# A nanobody against an MH1 domain-containing protein

The target is an MH1 domain-containing protein from bony vertebrates (Euteleostomi).

Target sequence: LRNMSSILPFTPPVVKRLLGWKKSQNGQEEKWCEKAVKSLVKKLKKTGQLDELEKAITTQNCNTKCVTIPRSLDGRLQVSHRKGLPHVIYCRLWRWPDLHSHHELRAIETCEYAFNLKKDEVCVNPYHYQRVETHSVHNKLLQKHTLYCSIFKLGFRVCALIRL

Starting nanobody: QVQLVESGGGLVQAGGSLRLSCTASGRTSSLTTYAWFRQAPGKERDRVSAIDNVDDYTWYHDSVKGRFTISRDNAKNTVYLQMNSLKPEDTAVYYCAAEEERGDDDDDFEVYWGQGTQVTVSS

Folding the sequences together gives this model.
């Protein structure tokens, strides 16, 4: 007979820590977010990238390495019967709970596995993506210049859009 | 035990059209996503288009969007790639791929590949 503790759900400590950094909480979505973080942790343990993800999340530092998962044939990640673009899922989870689409994201120039590069792996480090406006081209250009100036002036990878 | 067979490749003049077919056989009930890849000589294999046979999601590489159309016939276990307005840079071996239904954790699924069909677009 199985031990009752061996059949109960188990949430690894690292998953609990990463969920603690989640930006939004909705009772209906809480279980799904837990499954999404568990899925990612499982993949990253196999590739030794878990520490880098935790570093990026806890320090909020874009000067961290790519954190990658395999790219599926249609580019979507499946978690608990729901499919979505992997970089959008994890950017929404840890940075922008109101993120609507991948058109609002632009990868930083140093991200070698950005989603739009269409490589066999895709970067899901949320601090390798910046949120951009989908309004007029003029507004996008102004926002882009402001972000670049903030980064260069400070001499750090300070993601000004995230903190402002 | 899934086998994918491509057909419909050939030689065509620039501006012409071809329709590729990919027919799956064997244990096909577990397949949910089909894709087309292509590989030109001396280049890495590149993604062209994909279709999910459950929710009808489609994806296209920007270089082919508006010119290529992916479609399916589930009764025949066949996926098609209609290629219009072909250019010499579309010259490649085209491969069909299929992906098994993924579990809740998006892990441990099989991807199957066809043998490829040559498409040559002359100027």
């Amino acid at each position: 007979l199985r031990n009752m503790s061996s059949i109960l759900p188990f949430t690894p400590p690292v998953v609990k820590r990463l969920l603690g950094w989640k930006k939004s909480q909705n009772g209906q979505e809480e279980k799904w977010c837990e499954k999404a973080v568990k899925s990612l942790v499982k993949k990253l343990k196999k590739t030794g990238q878990l520490d880098e993800l935790e570093k990026a999340i806890t320090t909020q530092n874009c000067n961290t390495k790519c954190v990658t998962i395999p790219r599926s044939l249609d580019g979507r990640l499946q978690v608990s019967h729901r499919k979505g673009l992997p970089h959008v899922i994890y950017c929404r989870l840890w940075r922008w709970p109101d993120l609507h689409s991948h058109h609002e994201l632009r990868a930083i120039e140093t991200c070698e596995y950005a989603f739009n590069l269409k490589k066999d792996e895709v970067c899901v480090n949320p601090y390798h993506y910046q949120r951009v406006e989908t309004h007029s081209v003029h507004n996008k250009l102004l926002q882009k210049h402001t972000l670049y100036c903030s980064i260069f002036k400070l001499g750090f990878r300070v993601c000004a859009l995230i903190r402002l | 035990q899934v086998q994918l067979v491509e057909s419909g490749g050939g030689l065509v003049q620039a501006g012409g059209s071809l329709r590729l077919s990919c027919t799956a056989s064997g244990r096909t009930s577990s397949l949910t996503t089909y894709a087309w890849f292509r590989q030109a000589p001396g280049k890495e294999r590149d993604r062209v288009s994909a279709i999910d046979n459950v929710d009808d999601y489609t994806w296209y590489h920007d270089s082919v969007k508006g010119r290529f159309t992916i479609s399916r016939d589930n009764a025949k276990n066949t996926v098609y790639l209609q290629m219009n307005s072909l250019k010499p840079e579309d010259t490649a071996v085209y491969y069909c791929a299929a992906e098994e239904e993924r579990g809740d954790d998006d892990d441990d699924f099989e991807v199957y590949w066809g043998q490829g069909t040559q498409v040559t677009v002359s100027s």

Nothing here has been made or tested; all structures and binding effects are computed. Numbering runs sequentially along each chain, without an antibody scheme.

The starting nanobody sits over the target's R71–R76 loop. Binder A35, F37 and A97 surround target L73, while CDR2 meets target D74, R76 and K83. The acidic CDR3 reaches the target helix bearing K42 and K43, and framework residues touch target K118 and D120. Each variant applies its swaps to the running best, initially this design.

## CDR2 and the acidic stretch of CDR3

The first variant combines D52->E, Y57->F and D106->P. Binder D52 forms salt bridges with target R76 and K83, Y57 rests on target D74 and R76, and D106 touches target L77. Predicted binding is much weaker. No reliable pose emerges, leaving the cause unclear.

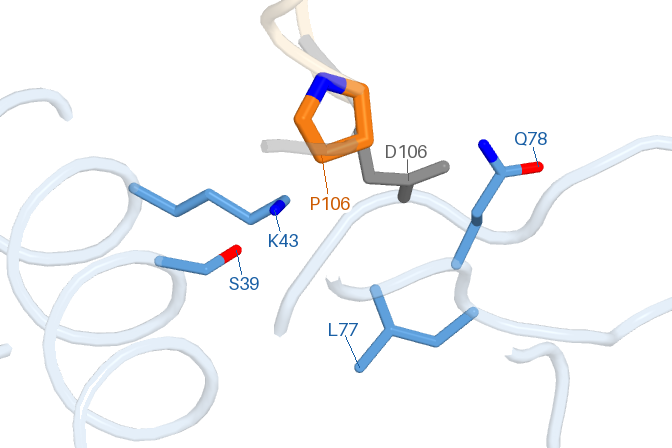
D106->P overlaid on the earlier pose near target K43, L77 and Q78, with old side chains gray, new ones orange and target residues blue. In every panel, a dashed line is a polar contact in that particular model; a bond that most other predictions lack is treated as absent in the text.

Next come E99->Q, D105->W and D107->E. E99 hydrogen-bonds to the backbone of target L73, and both aspartates pair with target K42. This variant ranks far worse. Its placement is uncertain, though tryptophan may be awkward beside the helix's lysines.

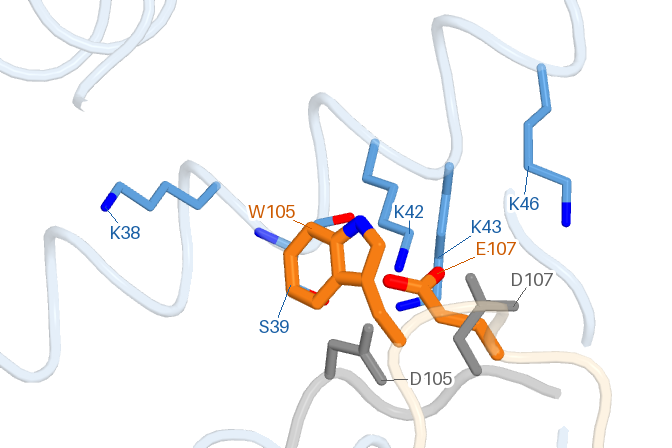
D105->W and D107->E overlaid on the earlier pose near target K42 and K43.

D52->S, E99->Q and D107->N remove three negative charges. D52 pairs with target R76 and K83 but sits near the like-charged D74; E99 contacts target S72 and L73, and D107 target K42. The swaps are expected to enhance affinity, and this becomes the running best. S52 only grazes the loop, Q99 keeps the backbone hydrogen bond, and N107 settles on target L77. Binder F109 gains target P70 and R71, and R47 bonds to the target's K118 backbone. Less repulsion from target D74 may help, though no swap is isolated.

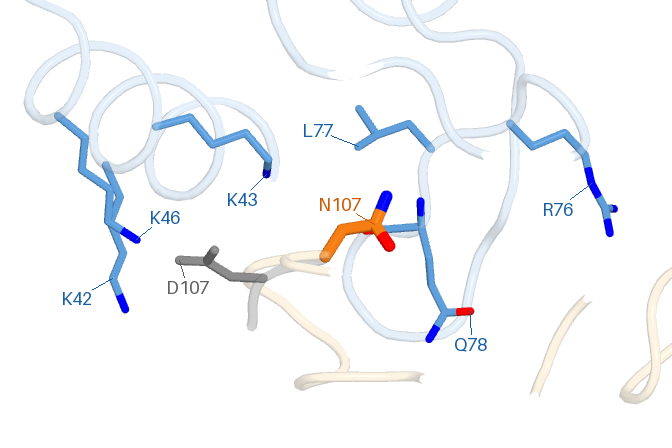
D107->N with target K42, K43, L77 and Q78.

Y57->W, D105->S and D106->T alter the tyrosine on target D74 and R76, an aspartate whose backbone bonds to target S39, and the aspartate now paired with target K42. The set is predicted to destabilize the complex severely. With no dependable pose, crowding by the larger ring is only a guess.

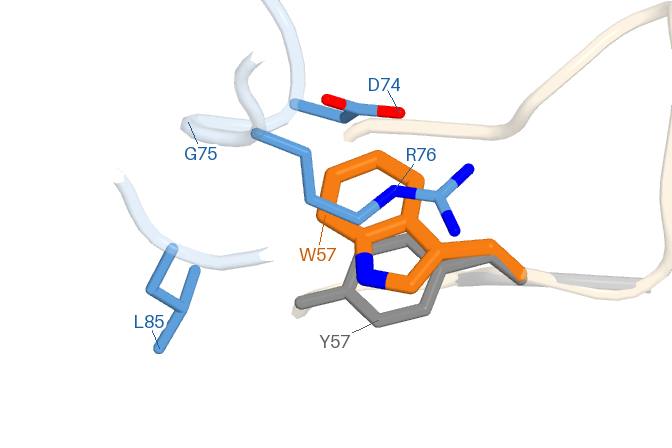
Y57->W overlaid on the earlier pose near target D74 and R76.

A50->G, V54->R and Y57->E all lie in CDR2, where A50 touches target D74, V54 brushes target K83, and Y57 covers target D74 and R76. They are expected to reduce affinity sharply. G50 and R54 make no lasting contact, and E57 hardly reaches target R76. The framework loses contacts with target K118 and D120, despite new bonds to target R71, S80 and K83. Stripping the packing around target D74 plausibly loosens this side.

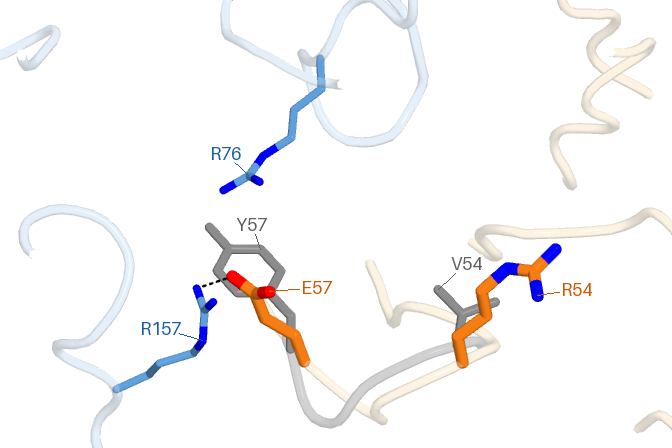
Y57->E and V54->R near target R76 and R157, with the old binder overlaid on the new pose.

## CDR3 along the target's helix and strand

D104->T, D105->Y and N107->H replace residues that hydrogen-bond to target Q78 and H81, bond to S39, and rest on L77, respectively. The variant ranks much worse and cannot be placed with confidence. Losing D104's hydrogen bonds may contribute.

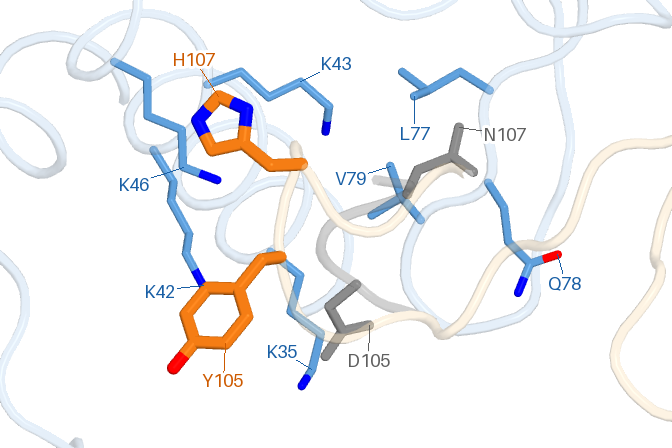
D105->Y and N107->H overlaid on the earlier pose near target K42, K43 and L77.

T33->A trims a CDR1 residue lying on target L73 and D74. It comes with D106->P and N107->G, at the contacts to target K42 and L77. Predicted binding falls steeply, and the pose is unreliable. Alanine and glycine would both leave less side chain to pack against the target.

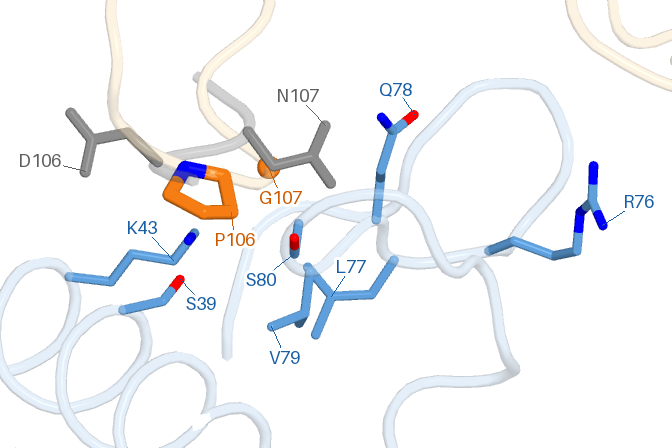
D106->P and N107->G with target K43, L77 and Q78.

In D104->F, D106->N and D108->T, the outgoing aspartates bond to target Q78 and H81, pair with K42, and skim K46. The swaps are predicted to impair binding greatly. No trustworthy pose results; shedding so much negative charge beside a lysine-rich helix could be costly.

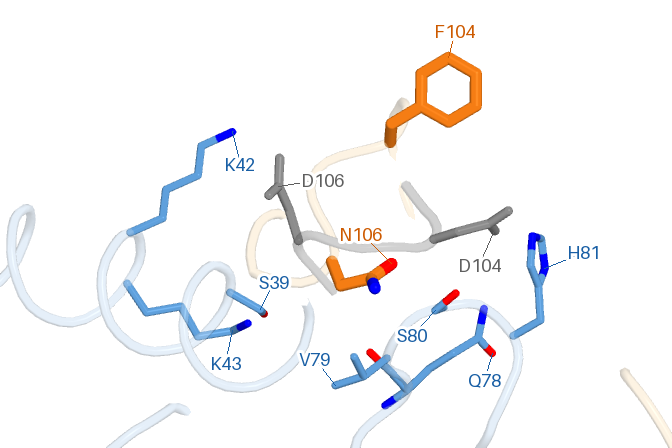
D104->F and D106->N overlaid on the earlier pose near target K42, Q78 and H81.

## Around target L73 and its neighbors

L31->I changes a residue with no regular target contact, T33->A shortens the one on target L73 and D74, and S52->D restores aspartate where serine grazes target D74 and R76. Expected affinity drops considerably, with no settled pose. Lost packing and renewed repulsion from target D74 are both plausible.

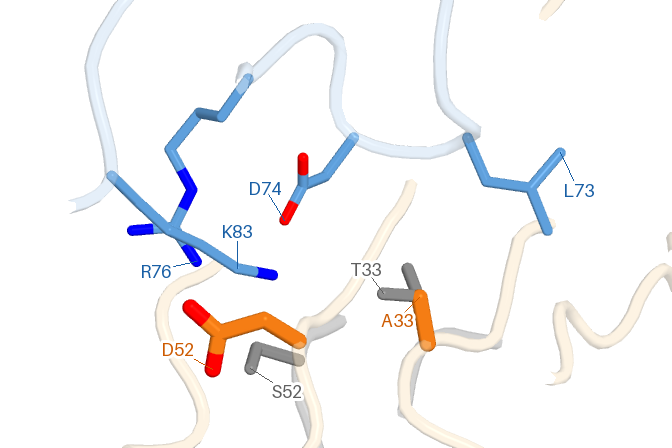
T33->A and S52->D overlaid on the earlier pose near target L73, D74 and R76.

G103->P, D106->P and V111->L act on CDR3. G103 has no persistent contact, D106 pairs with target K42, and V111 touches target L73. The combination is predicted to stabilize the complex and becomes the running best. P103 stays clear of the target, P106 packs against target Q78, and L111 keeps the L73 contact. N107 gains a bond to the target's Q78 backbone and D105 now pairs with target K42, while F109 leaves target R71. The prolines may stiffen CDR3, and leucine may fit more snugly. D106->P also appears in two much poorer variants, so its partners evidently matter.

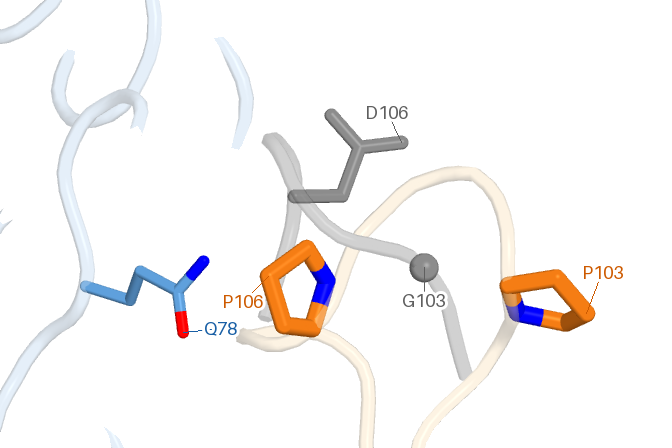
D106->P and G103->P near target Q78, with the old binder overlaid on the new pose.

S29->F, Y34->M and N53->W lie at the margins: only Y34 touches the target, lightly, at L73. Predicted binding is far weaker. M34 still brushes target L73 and neither new ring finds a partner, so the contacts do not explain the loss.

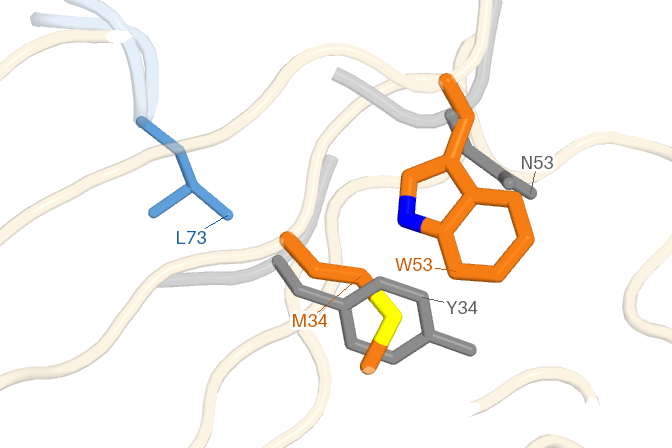
Y34->M and N53->W with target L73.

Y34->H accompanies N107->K and D108->Q. Y34 skims target L73, N107 bonds to target K43 and Q78 while resting on L77, and D108 grazes target K43 and K46. This ranks far below the running best, without a credible pose. The added positive charge may be unwelcome near the target's lysines.

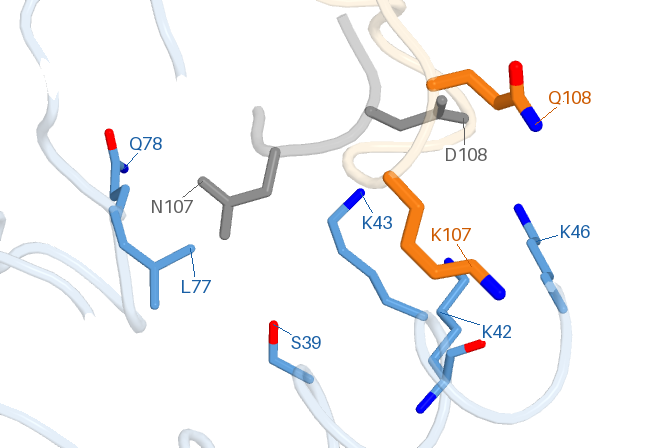
N107->K and D108->Q overlaid on the earlier pose near target K43, K46 and L77.

## Beside target P70 and S72

T33->A, V54->N and F109->Y change the contact on target L73 and D74, a light touch on K83, and the ring against P70 and S72. A large loss of affinity is expected, and the pose is unresolved. Every variant carrying T33->A fares badly, so the added hydroxyl need not be responsible.

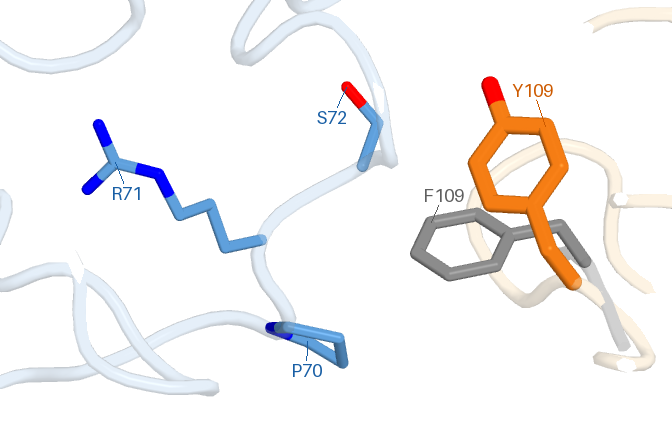
F109->Y overlaid on the earlier pose near target P70, R71 and S72.

A35->Y, Y57->D and F109->L replace residues lying on target L73, on D74 and R76, and on P70 and S72. The complex is predicted to be much less stable, and no firm placement emerges. Tyrosine may overfill the space around target L73, and aspartate may repel target D74.

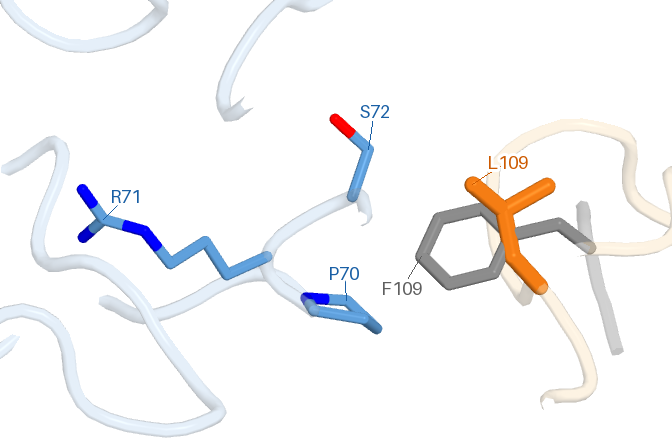
F109->L overlaid on the earlier pose near target P70, R71 and S72.

## The helix face and the D74 edge

E101->N, D105->H and N107->Y alter a faint contact with target K83, the salt bridge to K42, and the asparagine engaging target K43, L77 and Q78. Predicted binding is essentially unchanged, and the running best stays. N101 brushes target Q78 and H105 only grazes K42. Y107 packs against target S39, L40, K43, I69 and L77 and hydrogen-bonds to Y90, while D108 pairs with target K43. These gains may offset losing the K42 salt bridge and the contacts of P106 and N107 with target Q78.

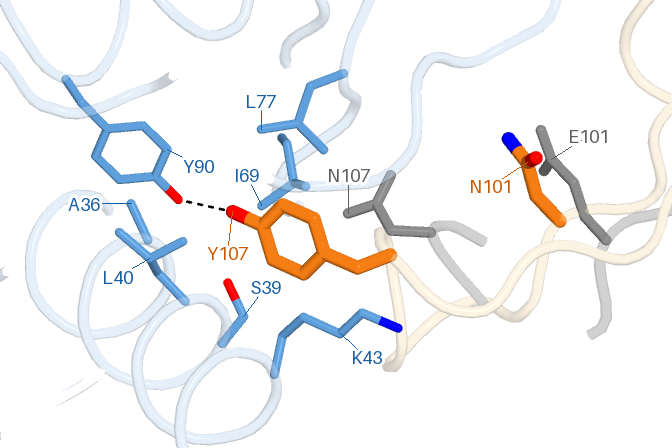
N107->Y and E101->N with target L40, I69, L77 and Y90.

Y34->W, A50->N and S52->N enlarge residues that skim target L73, touch D74, and graze D74 and R76. The variant ranks much worse and its pose is doubtful. Space beside target D74 may be tight.

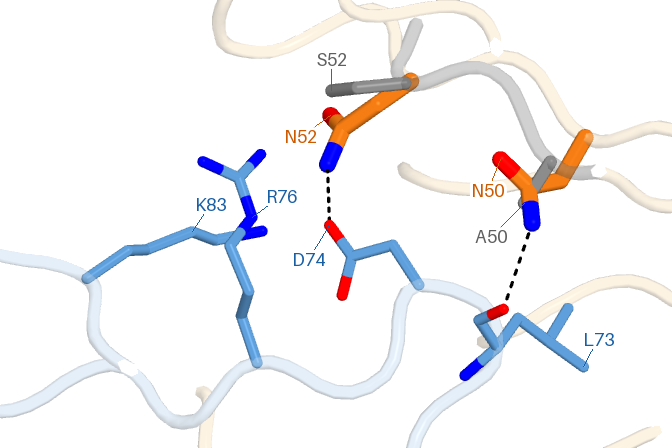
S52->N and A50->N with target L73, D74 and R76.

T33->R, S52->N and Y57->H all border target D74, with T33 also on target L73 and the other two by R76. They are predicted to impair binding severely. No convincing pose appears, but arginine could crowd the loop despite its charge complementing target D74.

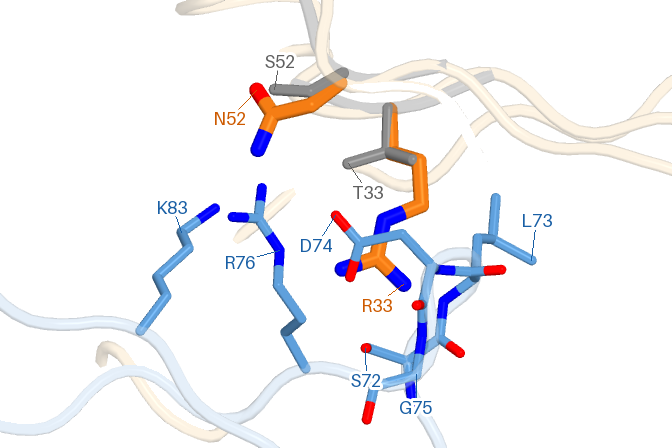
T33->R and S52->N overlaid on the earlier pose near target L73, D74 and R76.

## What the predictions favor

The overall best carries D52->S, E99->Q, G103->P, D106->P, D107->N and V111->L. It ranks far better than the start and has a confidently predicted interface.

Final nanobody: QVQLVESGGGLVQAGGSLRLSCTASGRTSSLTTYAWFRQAPGKERDRVSAISNVDDYTWYHDSVKGRFTISRDNAKNTVYLQMNSLKPEDTAVYYCAAQEERPDDPNDFELYWGQGTQVTVSS

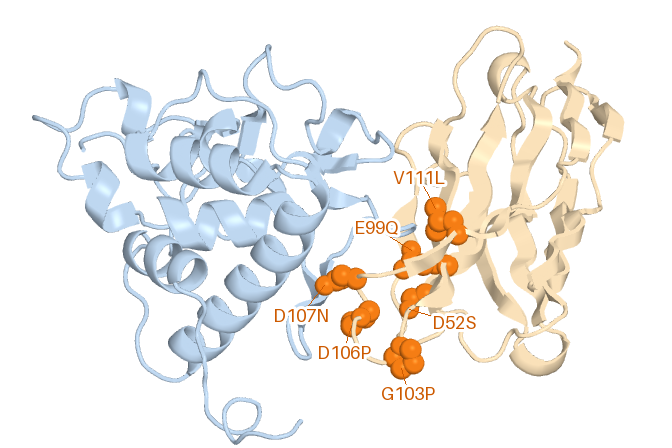
The whole final complex, with the target pale blue, the binder pale orange and side chains that differ from the start as orange spheres.

Because swaps always come in groups, preferences at single positions are inferences. The predictions favor enclosing target L73 with binder T33, A35, F37, A97 and L111, while Q99 bonds to its backbone. Beside target D74 and R76, they favor small, neutral residues at 50 and 52, tyrosine at 57, and D55 pairing with R76. F109 covers target P70 and S72, and framework R45, R47, W59 and H61 hold the target's K118–D120 patch.

In CDR3, they favor prolines at 103 and 106, an acid such as D105 near the target's lysines, and a neutral residue on target L77. Asparagine serves at 107, and tyrosine ranks similarly in one combination.

The predictions discourage acids crowding target D74, extra bulk at 35 or 50, and added positive charge facing the helix. Every variant replacing T33, Y34, Y57, D104 or F109 ranks far worse, though always with other swaps present.